Engineer: A glycine, with no side chain to offer, sits in a helix in the middle of this site on bacterial phosphoribosyl-ATP pyrophosphatase.

The target sequence is: MTEQNHILDAVYGVILARKATQTENSYTASLMRKGLDSVLKKVGEEATELVIAGKGGVADEVVYEAADLFFHTLLLLSYQDIPLERVYTELRRRFGISGIDEKNSRTT

The starting nanobody is: EVQLVESGGGLVQPGRSLTLSCAASGFTYRIIFMGWYRQAPGKQRELVAAIAGGYPEYADSVKGRFTISRDNAKNSIYLQMNSLRPEDTALYYCAAFADNSTNPYWGQGTQVTVSS

Co-folded model of the target and the binder:
Amino acid sequence: MTEQNHILDAVYGVILARKATQTENSYTASLMRKGLDSVLKKVGEEATELVIAGKGGVADEVVYEAADLFFHTLLLLSYQDIPLERVYTELRRRFGISGIDEKNSRTT
Amino acid sequence: EVQLVESGGGLVQPGRSLTLSCAASGFTYRIIFMGWYRQAPGKQRELVAAIAGGYPEYADSVKGRFTISRDNAKNSIYLQMNSLRPEDTALYYCAAFADNSTNPYWGQGTQVTVSS
């Protein structure tokens, strides 16, 4: 069960945990207190940085900016109370993986 | 019904140790995070220790003194609290996030009081 968790699940769990804290000790909590527009701005900025990195062609820079974009996307999901699993479900739908999951979840 | 049941709190003298336990039951979705929070009277609730993806994380104030661990077979987490100080006095809550929601599940809390 826990050995099947993706790193994105772990990162999202920490984001949720920091959102639930009442203390001001994290970047996540600070950005969320600034409001939705600030969270959305960061997503746009990191998307732009990834475009720039992709144009530059340095793999390490692309990896860095992609990870930043993933992180801030997860932050937005948390801010709007959207479970990460809903994104996985949508991706499965697009790539035809839902057939495997539906077979595995068929009635007992 | 989803339940988190804490135990192990009590009254102890400064410098002593306690072990808190939290048993999770009734979860039908994957648990992506479990951790300990604490709240002292008149203060905000704060994250004390957590384990996500097998990686423990600690608040600076408890680092080196507290150790979190997880028993996947029992769906439980533990908090070993060593070298307790009066400022560790608080109601300690177990919390969990499941993969289908962004709202935490909370236990009822277990009181830890560090006093001579």
């Amino acid at each position: 069960m826990t050995e099947q968790n993706h790193i994105l699940d772990a990162v999202y769990g920490v984001i949720l945990a920091r959102k639930a804290t009442q203390t001001e000790n994290s970047y996540t909590a600070s950005l969320m207190r600034k409001g939705l527009d600030s969270v959305l701005k960061k997503v746009g900025e990191e998307a732009t940085e990834l475009v720039i990195a992709g144009k530059g062609g340095v793999a390490d820079e692309v990896v860095y900016e992609a990870a930043d974009l993933f992180f801030h996307t997860l932050l937005l999901l948390s801010y709007q109370d959207i479970p990460l699993e809903r994104v996985y479900t949508e991706l499965r739908r697009r790539f035809g993986i839902s057939g495997i999951d539906e077979k595995n979840s068929r009635t007992t | 019904e989803v339940q988190l049941v804490e135990s192990g709190g009590g009254l102890v003298q400064p410098g002593r140790s306690l072990t808190l336990s939290c048993a999770a039951s009734g979860f039908t979705y994957r648990i992506i995070f479990m951790g300990w929070y604490r709240q002292a009277p008149g203060k905000q609730r704060e994250l004390v220790a957590a384990i996500a993806g097998g990686y423990p994380e600690y608040a600076d104030s408890v680092k080196g003194r507290f150790t979190i661990s997880r028993d996947n077979a029992k769906n439980s987490i533990y908090l070993q609290m060593n070298s307790l100080r009066p400022e560790d006095t608080a109601l300690y809550y177990c919390a969990a996030f499941a993969d289908n929601s962004t709202n935490p599940y909370w236990g009822q809390g277990t009181q830890v009081t560090v006093s001579s």

How do the two meet?

Analyst: That glycine is the target's G13. The binder's CDRs and part of its framework cover this helix, and CDR3 also reaches the target's D81 to E85 stretch. All structures and binding changes here are computed predictions, not measurements.

Engineer: The binder's F33, in CDR1, rests against the target's G13, V14 and A17. What does F33R do?

Analyst: It is predicted to impair binding, so F33 stays. The mutant has no reliable pose, but a long, charged side chain probably suits this small nonpolar patch poorly.

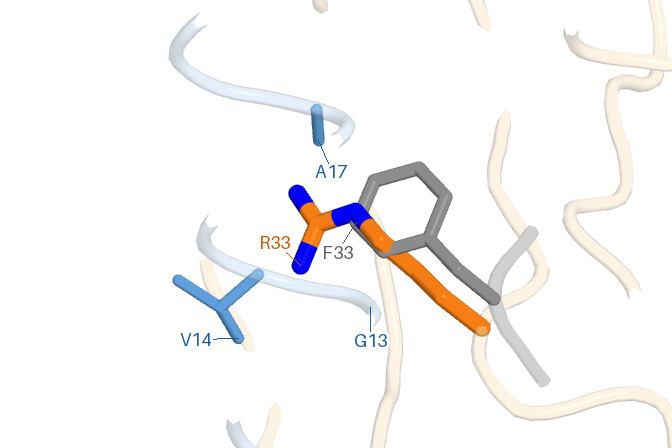
F33R beside target G13, V14 and A17, with the old side chain gray, the new one orange and target residues blue. Here and below, any dashes link polar atoms that lie close in one sampled model; the description keeps to bonds found in a majority of the models.

Engineer: D99 in CDR3 lies close to the target's E85, another acid. What about D99F?

Analyst: Predicted affinity is higher, and this becomes the working design. F99 lies against the target's L84, E85 and Y88. Binder N100 gains contact with target E85, while binder T102 loses target Y12 and its hydrogen bond to D81. Either relief of charge repulsion or the new packing could explain the gain.

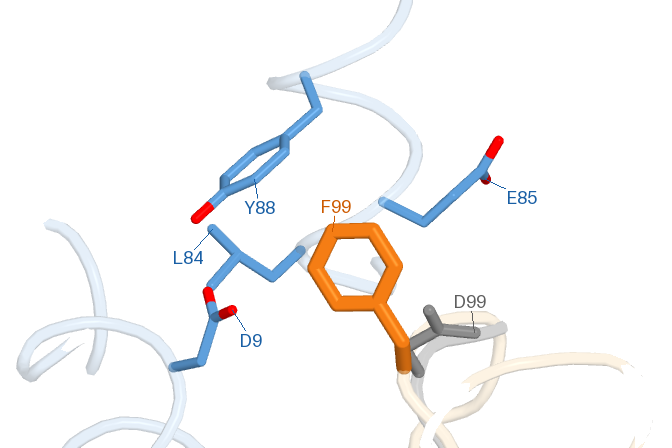
D99F with target D9, L84, E85 and Y88.

Engineer: Binder R30 forms a salt bridge with target D9, binder N100 touches target E85, and binder S101 grazes target L16 and P83. How does R30P/N100G/S101T fare?

Analyst: It is far less likely to bind, by the model, and has no dependable pose. Losing the salt bridge may matter, as may the effects of proline and glycine on loop shape, but the swaps cannot be separated here.

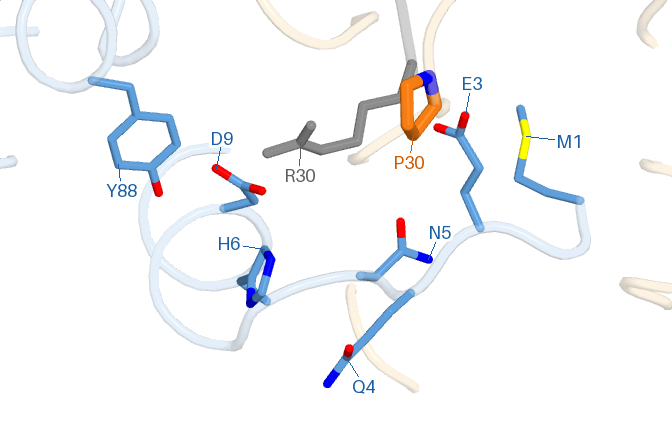
R30P with target residues including N5, H6, D9 and Y88.

Engineer: Take F33A/Y55I/S101D. F33 covers target G13, V14 and A17, Y55 in CDR2 meets target I7, and S101 skims target L16 and P83.

Analyst: This is a better predicted binder, and all three swaps carry forward. A33 touches only G13, I55 has no stable contact, and D101 remains peripheral. Binder Y37 gains target A20 and T21, and binder F97 also gains A20. A smaller residue at 33 may let the helix settle closer, though no single swap can take the credit.

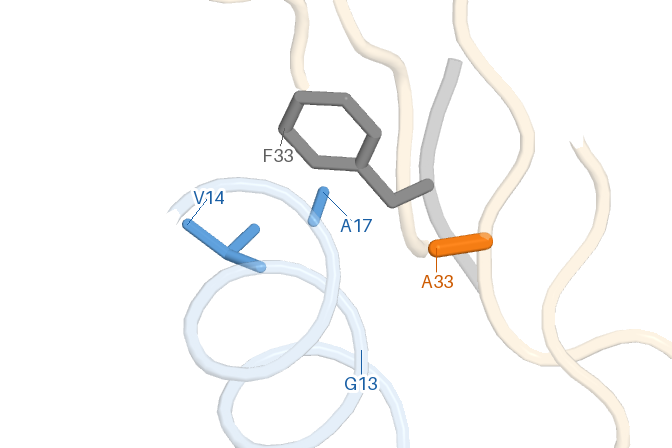
F33A with target G13, V14 and A17.

Engineer: I32 in CDR1 now contacts the target's D9, Y12 and G13. What happens with I32T?

Analyst: Predicted affinity is lower, so I32 stays. Threonine holds no lasting contact, and binder F99 loses target D9 and L84, although binder A52 picks up G13. The larger, nonpolar isoleucine probably fills the space beside the glycine better.

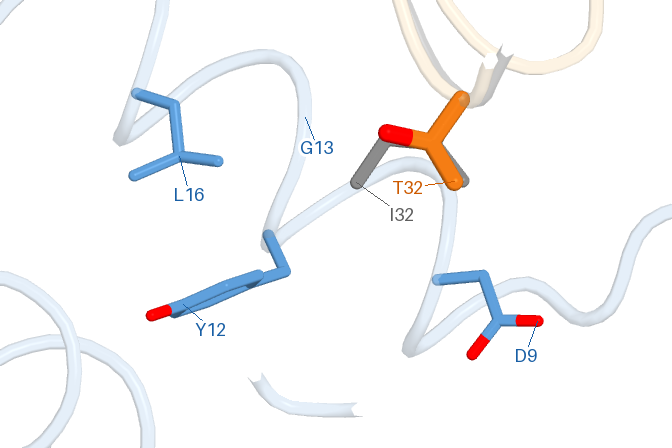
I32T with target D9, Y12, G13 and L16.

Engineer: And T28E, where the CDR1 threonine just brushes the target's K103?

Analyst: Predicted binding is about the same, and the swap is not kept. E28 finds no steady partner. A nearby lysine does not guarantee a salt bridge, perhaps because both side chains can stay in water.

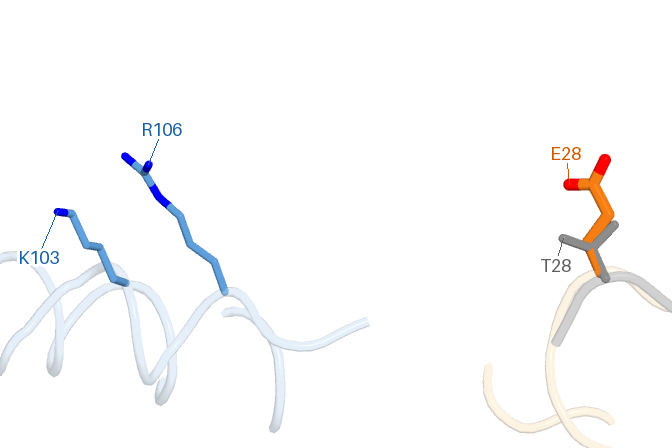
T28E with target K103 and R106.

Engineer: Binder F99 currently touches the target's D9, L84, E85, Y88 and E102. What does F99K do?

Analyst: The mutant is about as likely to bind, by the model, so F99 remains. K99 keeps only E85, forming a salt bridge with it. That pairing may offset the lost packing, or the packing may be worth little.

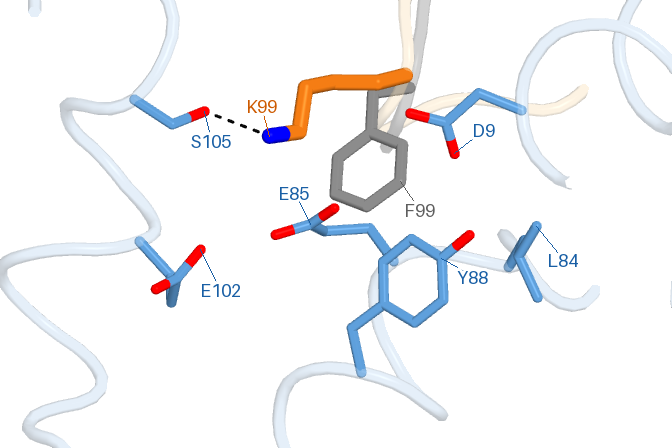
F99K with target D9, L84, E85, Y88, E102 and S105.

Engineer: What about F99W, putting a larger ring against those same residues?

Analyst: Predicted affinity hardly moves, and the working design stands. W99 touches target D9, L84, E85 and Y88. Binder Q44 and R45 gain target T23, while binder I32 loses D9. Extra aromatic surface seems to add nothing here.

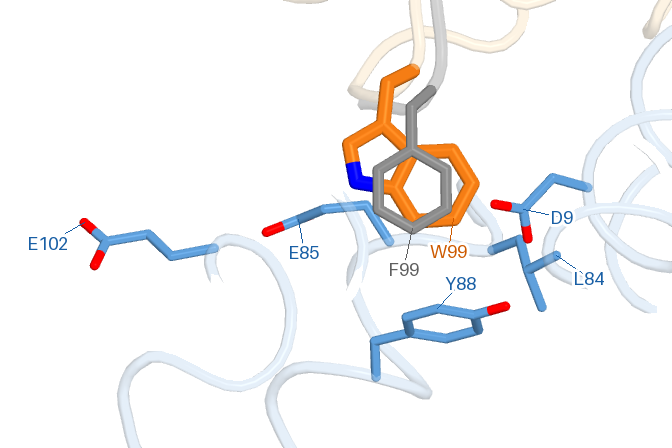
F99W with target D9, L84, E85, Y88 and E102.

Engineer: R30 in CDR1 pairs with the target's D9. How does R30L fare by itself?

Analyst: It is a far poorer predicted binder. Leucine only grazes target T2, N5 and D9, and cannot pair with a carboxylate. This suggests the salt bridge is an anchor, which also fits the mutant containing R30P.

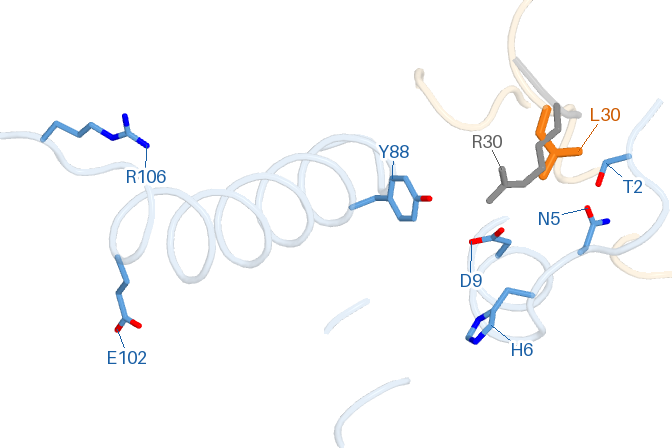
R30L with target residues including T2, N5 and D9.

Engineer: E57 in CDR2 has a salt bridge too, with the target's R18. What about E57T?

Analyst: Predicted affinity is essentially unchanged, and E57 is retained. T57 scarcely reaches target V14 and R18, and binder I32 and F99 both lose target D9. This bridge appears dispensable, perhaps because its attraction only just repays the cost of drawing two charges out of water.

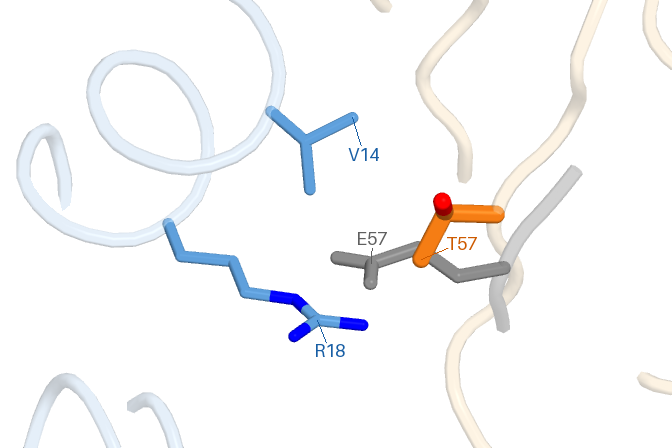
E57T with target V14 and R18.

Engineer: F97 in CDR3 sits on the target's L16, A17 and A20. What follows from F97A?

Analyst: It is predicted to impair binding severely. Alanine keeps just a glancing contact with L16. It is probably too short to cover this hydrophobic face of the helix.

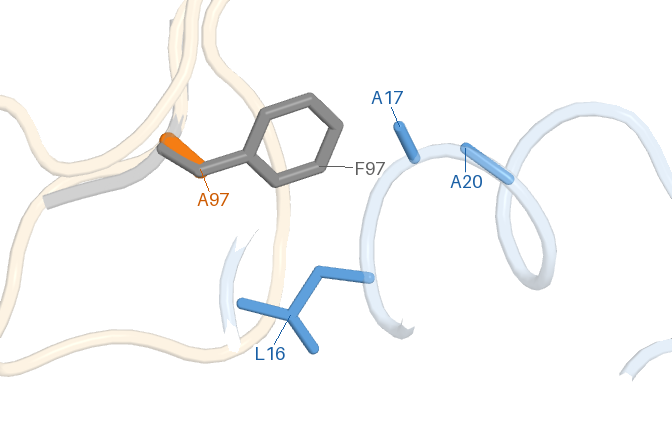
F97A with target L16, A17 and A20.

Engineer: N100, in the same loop, leans on the target's E85. And N100Y?

Analyst: Predicted affinity is much lower. Y100 keeps E85 and adds a hydrogen bond to target E102, while binder I32 loses target D9 and binder F99 loses target L84. The ring may displace the loop, but these contacts do not explain so large a drop.

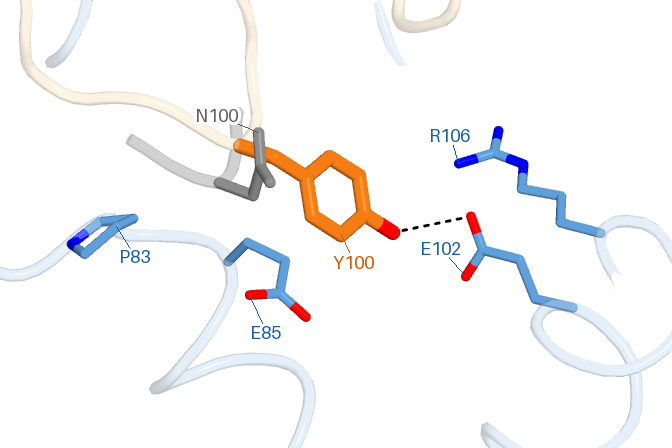
N100Y with target P83, E85, E102 and R106.

Engineer: P56 in CDR2 has no consistent contact with the target. What does P56I do?

Analyst: It is predicted to improve binding and joins the working design. I56 makes no stable contact either, but its neighbour I55 now meets target A10 and V11, and binder Y29 reaches target K103. Binder I32 and F99 lose target D9. Replacing proline plausibly frees the backbone to bring I55 onto the helix.

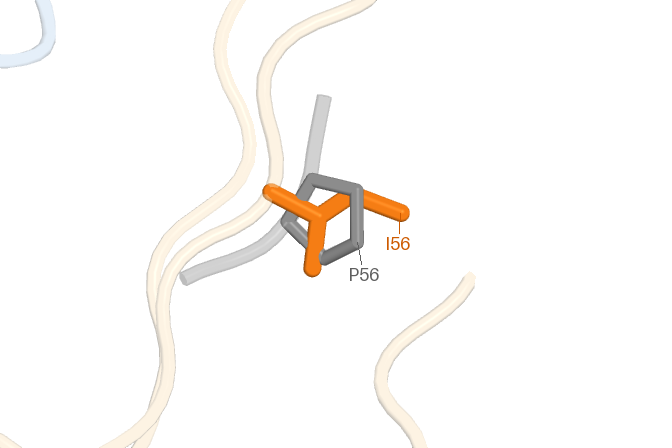
P56I, with no target residue close enough to be drawn.

Engineer: Binder F99 now lies against target L84, E85, Y88 and E102. What about F99A?

Analyst: It is an equally good predicted binder, roughly, and F99 stays. A99 only brushes target P83 and E85. Binder R30 gains a salt bridge to E85 and binder I32 regains target D9, while binder Y29 and N100 lose target K103 and E85, respectively. With lysine, tryptophan and alanine all matching phenylalanine, the gain from D99F most likely comes from removing the acid.

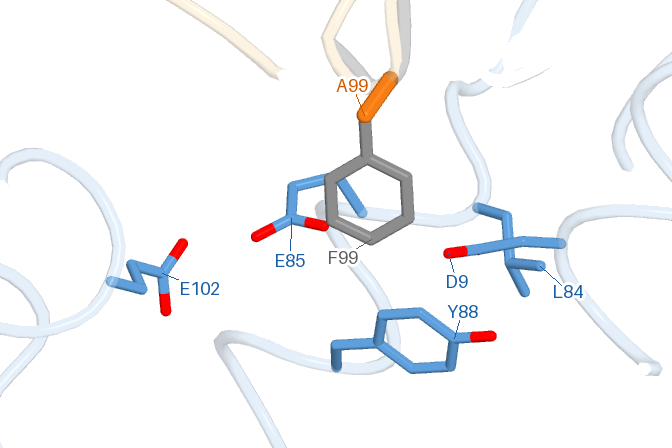
F99A with target D9, L84, E85, Y88 and E102.

Engineer: Consider A33I/E57Q/P104E. A33 touches target G13, E57 pairs with target R18, and P104 in CDR3 skims target A20.

Analyst: By the model, this mutant is much less likely to bind, and it cannot be placed with confidence. Since E57T is tolerated, suspicion falls more on branched bulk at 33 or on trading proline for an acid at 104, but neither is isolated.

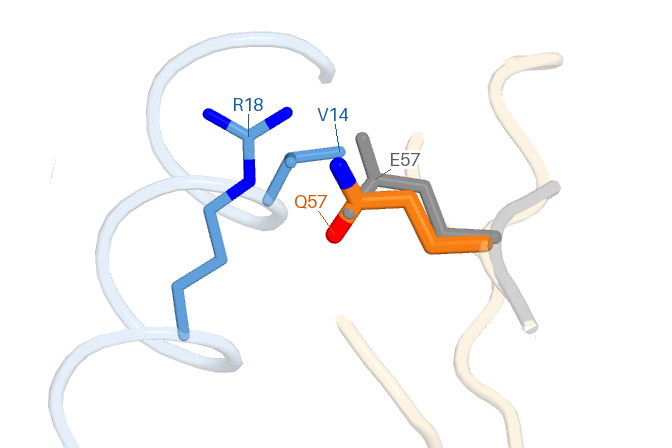
E57Q with target V14 and R18, the mutant laid onto the earlier design's pose.

Engineer: A52 in CDR2 rests on the target's A10. How does A52L fare?

Analyst: Predicted affinity falls sharply. L52 meets target G13 and V14 instead, and binder I55 loses target V11. The binder's framework gains contacts with target T21 and Q22, including backbone hydrogen bonds. Leucine probably wedges into a tight spot and shifts the binder, at a cost the new contacts do not repay.

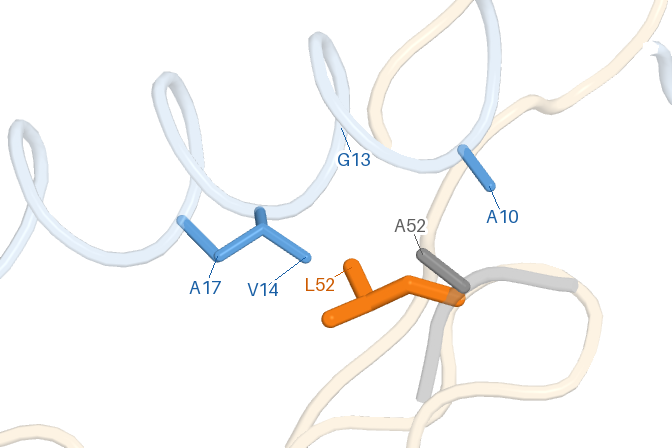
A52L with target A10, G13, V14 and A17.

Engineer: D101 in CDR3 lightly touches target L16 and P83. What about D101T?

Analyst: There is no real change in predicted binding, so D101 stays. Threonine makes the same faint contacts, suggesting that this position contributes little.

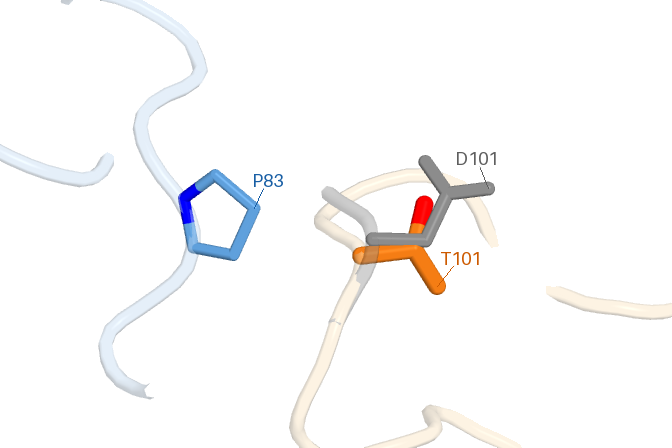
D101T with target P83.

Engineer: What does F97I do, where the ring covers target L16, A17 and A20?

Analyst: Predicted affinity holds about level, and F97 is kept. I97 still covers L16 and A17, while binder W106 takes up A20. Binder R30 adds a hydrogen bond to target N5, and binder Y37 loses target T21. Set beside F97A, this suggests a need for hydrophobic bulk, aromatic or otherwise.

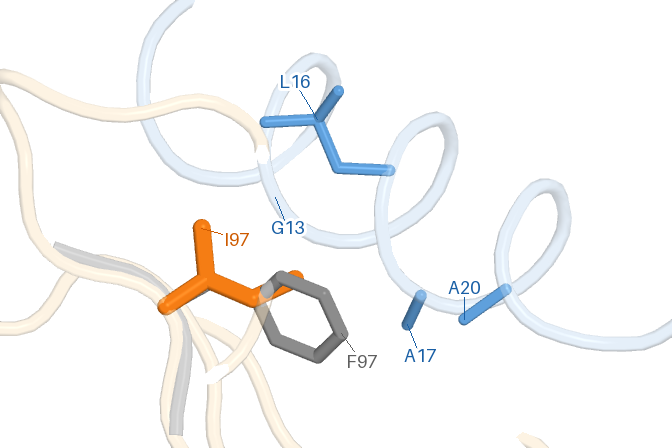
F97I with target G13, L16, A17 and A20.

Engineer: Binder T102 in CDR3 nestles among the target's L16, D81, I82 and P83. And T102L?

Analyst: That is a poorer predicted binder. Leucine keeps only D81 and P83, and binder F99 loses target L84. The compact threonine probably fits a recess between helix and loop that leucine cannot.

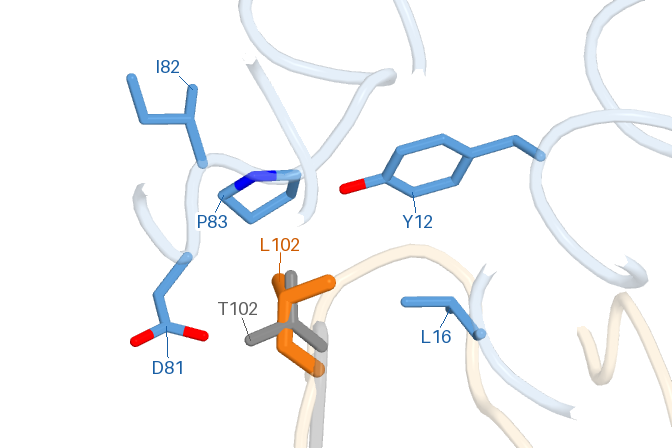
T102L with target Y12, L16, D81, I82 and P83.

Engineer: Which design comes out best overall?

Analyst: The one carrying F33A/Y55I/P56I/D99F/S101D. It is a far better predicted binder than the start, with a confidently modelled interface.

Its sequence is: EVQLVESGGGLVQPGRSLTLSCAASGFTYRIIAMGWYRQAPGKQRELVAAIAGGIIEYADSVKGRFTISRDNAKNSIYLQMNSLRPEDTALYYCAAFAFNDTNPYWGQGTQVTVSS

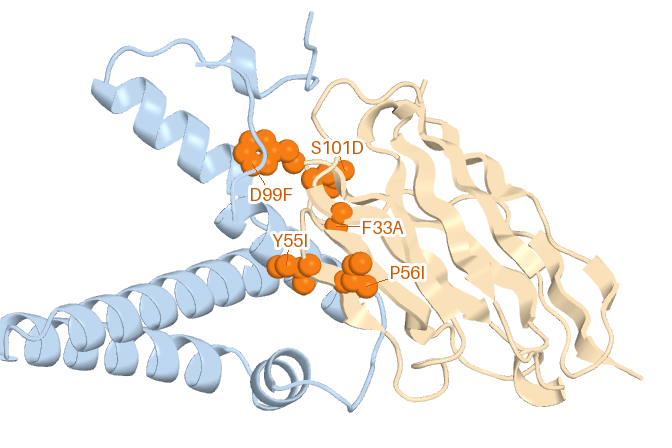
The final complex, with the target pale blue, the binder pale orange and side chains that differ from the start as orange spheres.

Engineer: So what does this target want from a binder?

Analyst: The predictions favor a close fit along the helix around the target's G13. The binder's main supports appear to be arginine at 30, paired with target D9, and a bulky hydrophobe at 97, either phenylalanine or isoleucine, over target L16 and A17. Isoleucine at 32 and a compact threonine at 102 also help.

They favor alanine at binder position 52, and probably a small residue at 33, though that evidence comes from combined swaps. Isoleucine is preferred to proline at 56, apparently because it lets binder I55 reach the helix. Binder position 99 accepts varied side chains, while 28, 57 and 101 are indifferent to the single swaps tried.

In the binder, they argue against an acid at 99 facing target E85, arginine at 33, and added bulk at 52, 100 or 102, as well as giving up the charge at 30 or the hydrophobic cover at 32 and 97.